User: The target is an Ada DNA repair metal-binding domain-containing protein from Bacteroidota, possibly just one domain of it.

Target sequence: MINHKDMGSNSEERRKVIIPLIRKGYITLAGYKKGKIYGLLTCSSGKRMEVENRVFFKNEAEATTNGYRPCGHCMKDKYEHWKREHTSKITR

Starting nanobody, numbered sequentially: EVQLVESGGGLVQTGDSLRLSCAASGSSSEPDLMAWFRQAPGKQRELVARVLRDGDTYYADFAKVRFTISRDTAKQTVYLQMSSLRPEDTAVYYCAVVHENKMYWGQGTQVTVSS

Advisor: All structures and binding outcomes here are computed predictions rather than measurements.

User: The first trial is N101->Q in the binder's CDR3. N101 hydrogen-bonds to target M1, F56 and E62, and rests against I2, F57 and E62. What happens?

Advisor: Predicted binding is reduced, and the starting design stays the reference. The variant cannot be placed reliably. Glutamine's extra methylene may misalign the amide within that hydrogen-bond network.

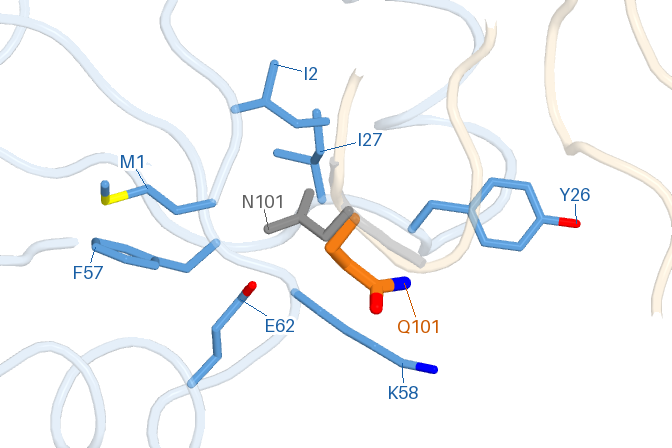
N101->Q near target M1, F57 and E62, with the old side chain gray, the new one orange and target residues blue. Only one of the repeated predictions is pictured each time, with dashes for its possible hydrogen bonds; the text counts only contacts that most of the models share.

User: What about L33->V/D54->N? Binder L33 touches target V17 and L21, while D54 forms a salt bridge with target K24.

Advisor: That brings a large predicted loss, with no dependable pose. Valine's shorter reach, the missing charge or both could be responsible.

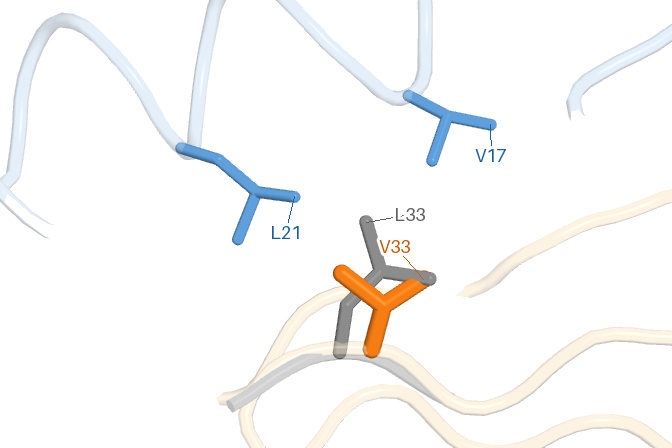
L33->V beside target V17 and L21.

User: And D32->G/Y58->I? Binder D32 lies against target Y26, and binder Y58 against target K16.

Advisor: Predicted affinity is much lower, and the placement is uncertain. Glycine has no side chain, and isoleucine lacks a flat ring to lay along the lysine, so both contacts may suffer.

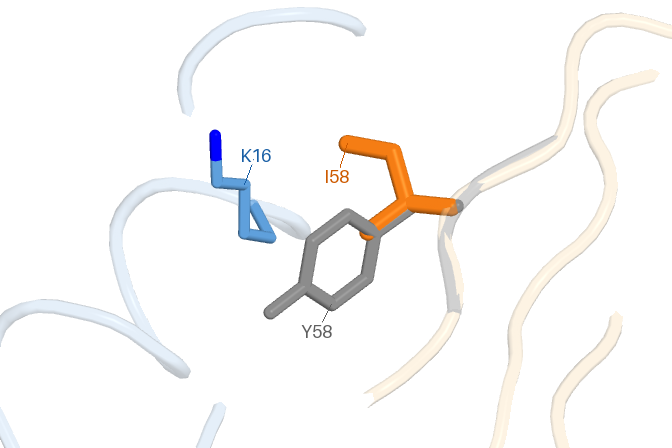
Y58->I by target K16, overlaid on the reference pose.

User: How does N101->D fare, at the residue that bonds to target M1, F56 and E62?

Advisor: The modelled interface deteriorates sharply, leaving no trustworthy pose. Aspartate's side chain cannot donate hydrogen bonds as the amide does, and it probably repels target E62.

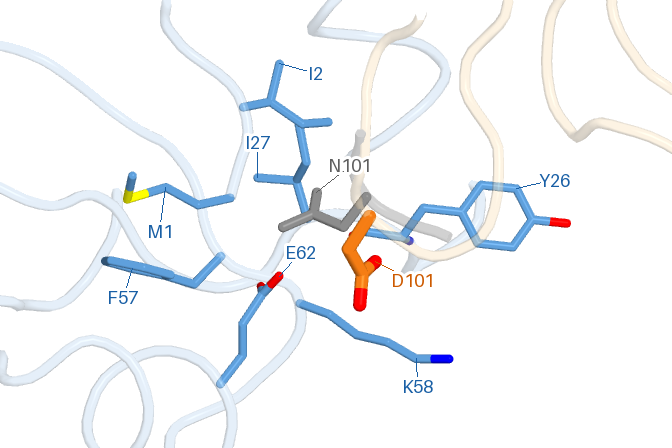
N101->D near target M1, F57 and E62.

User: Next is D32->Y in CDR1, where the aspartate touches only target Y26.

Advisor: This is a predicted gain and becomes the reference. Binder Y32 reaches target P20, L21 and K24 as well as Y26, so its ring probably covers a largely nonpolar patch that aspartate leaves open. Elsewhere, binder F37 and W105 pick up target M7 and D6 respectively, while binder D54 loses its salt bridge.

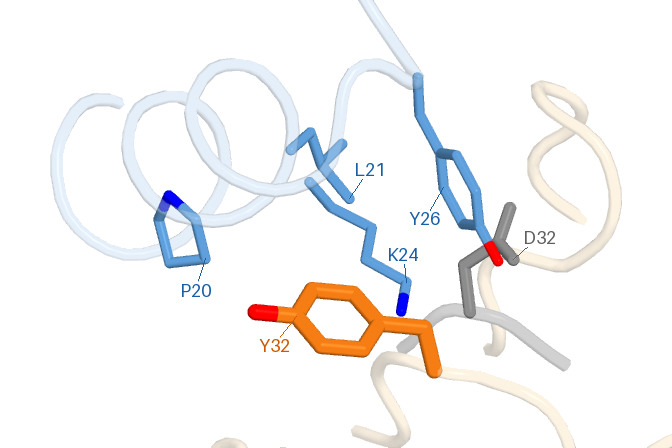
D32->Y among target P20, L21, K24 and Y26.

User: What does N101->Q do in this reference, where N101 touches target K58 and hydrogen-bonds to E62?

Advisor: Predicted binding is essentially unchanged, so N101 stays. The glutamine leans on target Y26 and K58. With the earlier hydrogen-bond network already reduced, the longer side chain may have less to disturb.

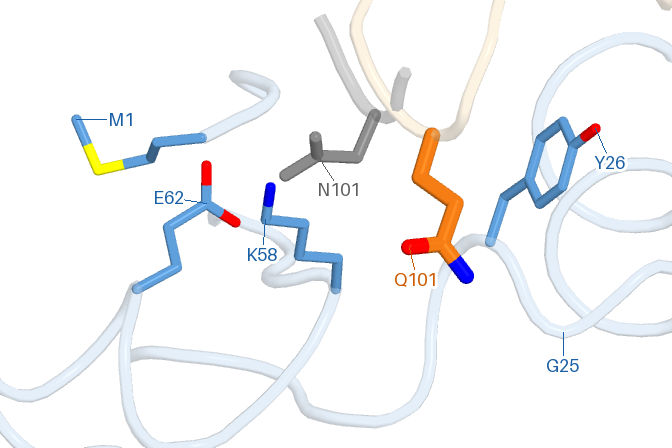
N101->Q near target Y26, K58 and E62.

User: And R53->N in CDR2? The arginine sits near target K24, another positive charge.

Advisor: The two designs are about level by the score, and R53 is kept. Asparagine makes no lasting contact, while binder Y32 gains a hydrogen bond to the target's P20 backbone. The repulsion apparently costs little.

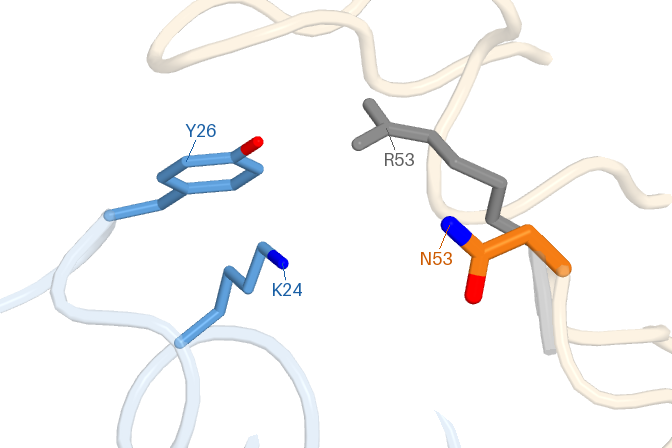
R53->N near target K24 and Y26.

User: What of Y32->D/L33->G? Binder Y32 covers target P20, L21, K24 and Y26, and L33 meets V17 and L21.

Advisor: Predicted affinity falls steeply, and no convincing pose emerges. Together the mutations remove much of CDR1's nonpolar surface, which probably leaves the target helix poorly covered.

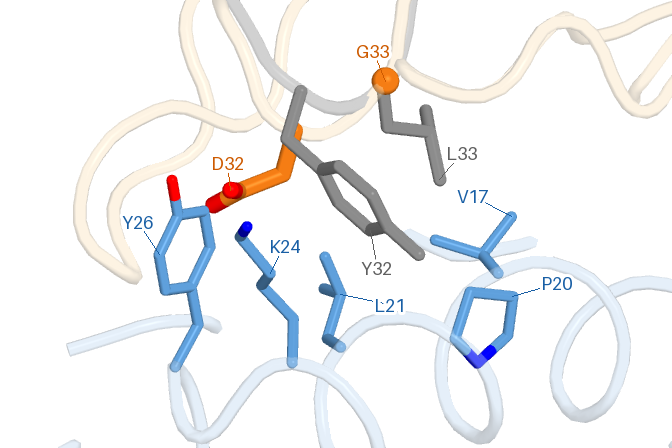
Y32->D/L33->G by target V17, P20, L21 and Y26, overlaid on the reference pose.

User: Then comes L52->A/M103->R. Binder L52 rests on target P20, and M103 on target I2.

Advisor: The pair is far inferior by the score, and its position on the target is unresolved. Alanine may fall short of the proline, and arginine brings charge to a hydrophobic contact. Their effects cannot be separated.

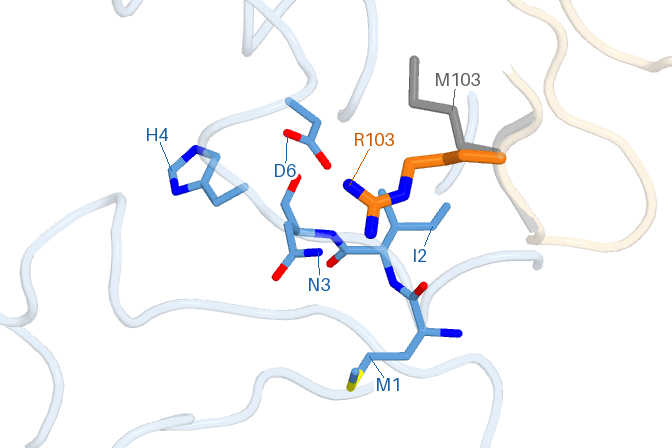
M103->R near target M1, I2 and D6, overlaid on the reference pose.

User: How about V98->Y/N101->Q? Binder V98 touches target L21 and Y26, while N101 contacts K58 and E62.

Advisor: The modelled interface improves, and both mutations enter the reference. Y98 keeps valine's contacts and adds target I2. Q101 lies against target K58 and E62 and forms a backbone-to-backbone hydrogen bond with M1. Since N101->Q alone is neutral in the same background, the larger ring at 98 probably drives the gain, though the two may cooperate.

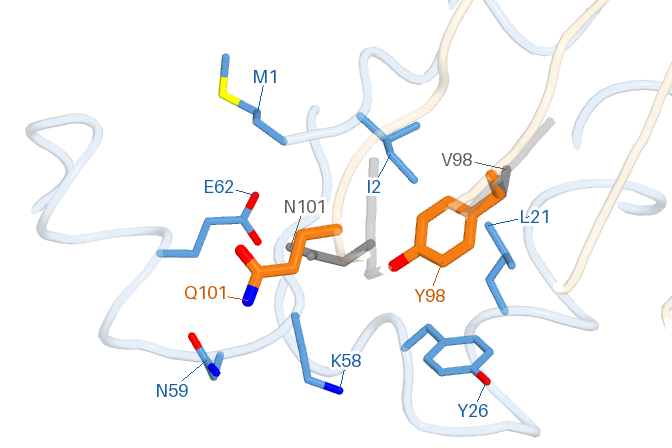
V98->Y/N101->Q among target M1, I2, L21, Y26, K58 and E62.

User: What follows from R50->Y in CDR2? The arginine hydrogen-bonds to the backbone of target K16.

Advisor: Predicted binding is greatly reduced. Y50 touches target V17 instead, and the binder shifts, taking its Y32 off target P20, L21 and K24. Arginine's long reach to the backbone may hold the orientation that Y32 needs.

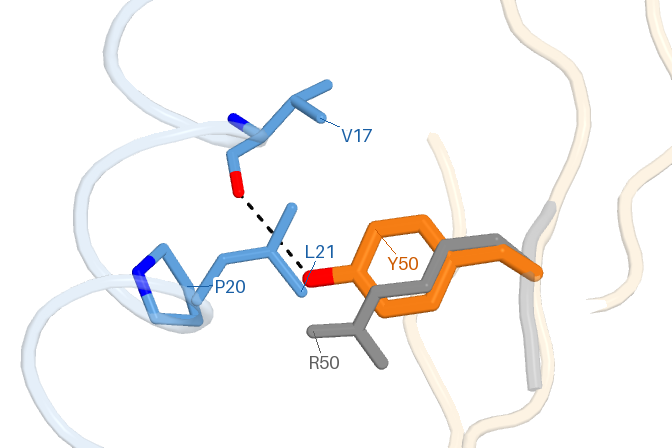
R50->Y near target V17, P20 and L21, with the old binder overlaid on the new pose.

User: And L52->M/Q101->Y? Binder L52 sits on target P20, and Q101 engages target M1, K58 and E62.

Advisor: There is a large predicted loss. M52 contacts target K16 and V17 in place of P20, while Y101 meets target Y26 and K58 without the M1 bond or E62 contact. Either rearrangement could be costly.

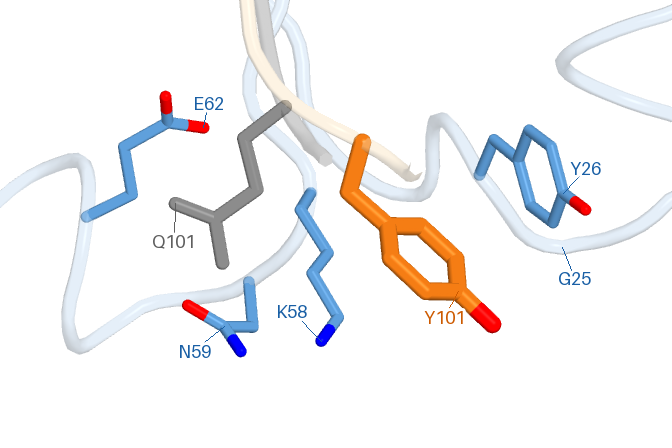
Q101->Y near target Y26, K58 and E62.

User: Consider L33->T/R50->E. Binder L33 now touches target V17, and R50 bonds to the K16 backbone.

Advisor: Predicted affinity is far lower, with no reliable docking. Threonine is smaller and more polar than leucine, and glutamate cannot donate arginine's hydrogen bond. Both plausibly contribute.

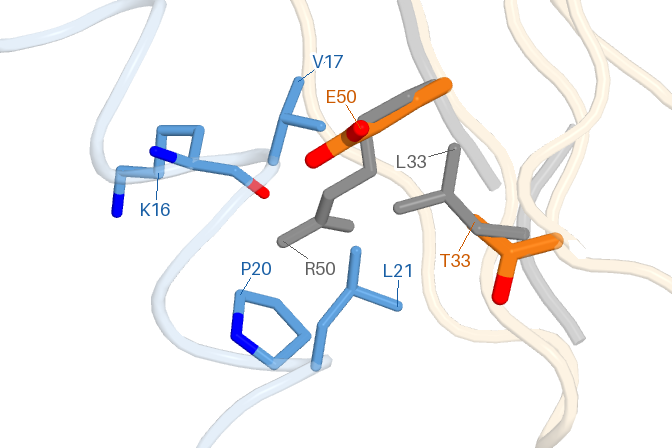
L33->T/R50->E by target K16, V17 and P20, overlaid on the reference pose.

User: What does Y32->D do alone, replacing the ring that spans target P20, L21, K24 and Y26?

Advisor: The modelled interface deteriorates greatly. D32 touches and hydrogen-bonds to target Y26 but reaches none of the others, and binder Q101 loses its bond to target M1. A polar contact seems a poor substitute for broad packing here.

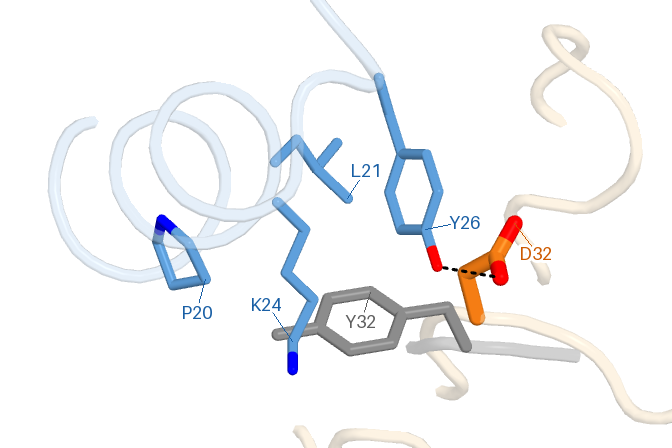
Y32->D among target P20, L21, K24 and Y26.

User: And Y32->H/Y98->F? Binder Y32 covers that same patch, while Y98 touches target I2, L21 and Y26.

Advisor: This variant is far inferior by the score. F98 retains tyrosine's contacts, but H32, like aspartate, touches and bonds to target Y26 alone, and binder Q101's backbone bond disappears. That points toward the smaller, more polar histidine, although the hydroxyl at 98 may matter too.

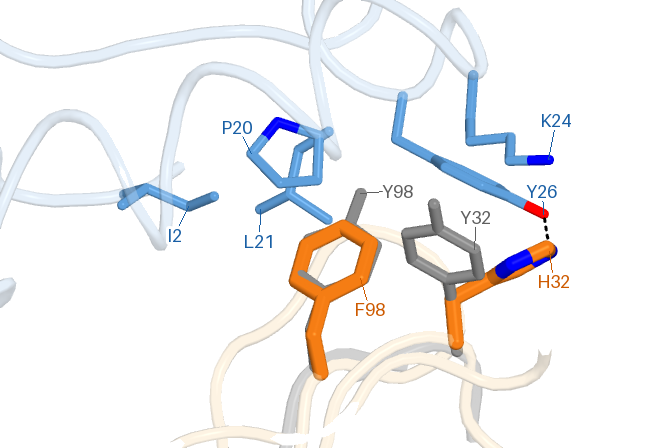
Y32->H/Y98->F among target I2, P20, L21, K24 and Y26.

User: What about D56->E/Y58->W in CDR2? Binder D56 has no stable contact, and Y58 lies against target E12 and K16.

Advisor: Predicted affinity is higher, making this the reference. W58 adds target E13 to those contacts, while E56 also has no stable partner. The broader indole plausibly covers more of the charged residues' carbon chains, but neither mutation is tested alone.

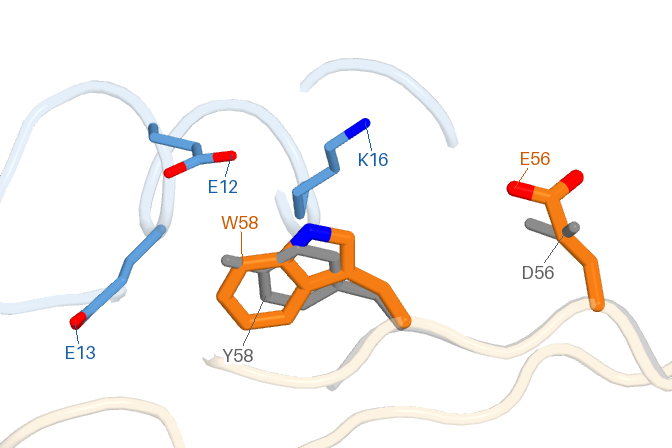
D56->E/Y58->W near target E12, E13 and K16.

User: With W58 present, what does Y32->D do? The tyrosine still contacts target P20, L21, K24 and Y26.

Advisor: It causes a large predicted loss. D32 again holds only target Y26, and binder Q101 loses contact with target E62. The CDR2 changes apparently cannot replace the ring's packing.

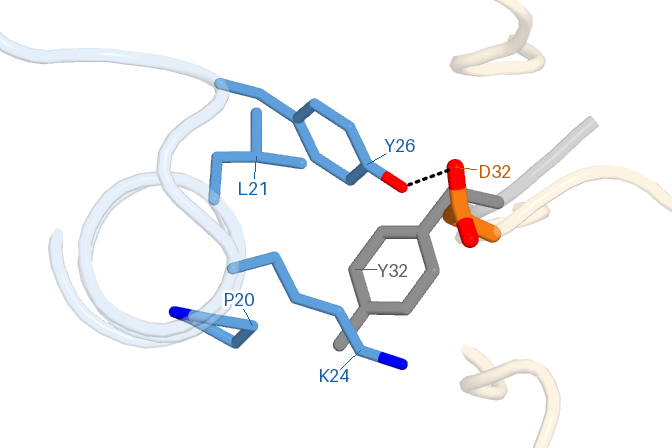
Y32->D beside target P20, L21, K24 and Y26.

User: Which design is best overall, and what does this target want?

Advisor: The best carries D32->Y/D56->E/Y58->W/V98->Y/N101->Q. Its modelled interface is confident and far superior to the start.

Final sequence: EVQLVESGGGLVQTGDSLRLSCAASGSSSEPYLMAWFRQAPGKQRELVARVLRDGETWYADFAKVRFTISRDTAKQTVYLQMSSLRPEDTAVYYCAVYHEQKMYWGQGTQVTVSS

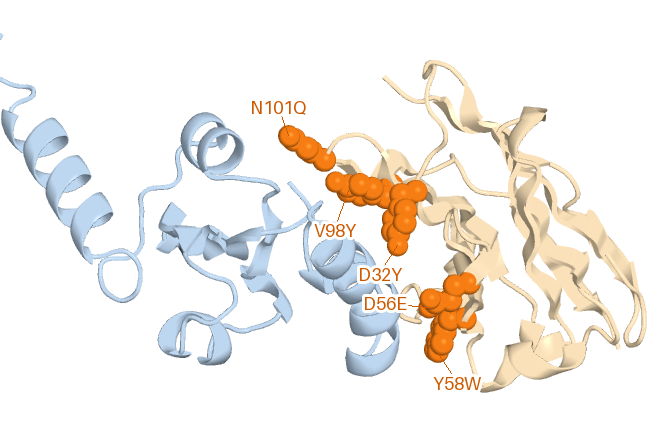
The final complex, with the target pale blue, the binder pale orange and side chains that differ from the start as orange spheres.

The predictions favor large aromatic side chains along the target's helix and adjoining loops. The clearest case is binder Y32, over target P20, L21, K24 and Y26. Binder Y98 bridging target I2, L21 and Y26, and W58 along target E12, E13 and K16, are also favored, though each comes from a paired change.

They also favor keeping binder R50 for its bond to the target's K16 backbone, and hydrophobic L33, L52 and M103 against target V17, P20 and M7 respectively, although those three are only changed in pairs. Binder position 101 suits a neutral amide near target E62, with glutamine's fit depending on its surroundings, while R53->N makes little difference.

The changes to avoid, by these predictions, are small or polar replacements at binder positions 32 and 33, aspartate at 101 and tyrosine at 50, where an aromatic ring displaces the pose.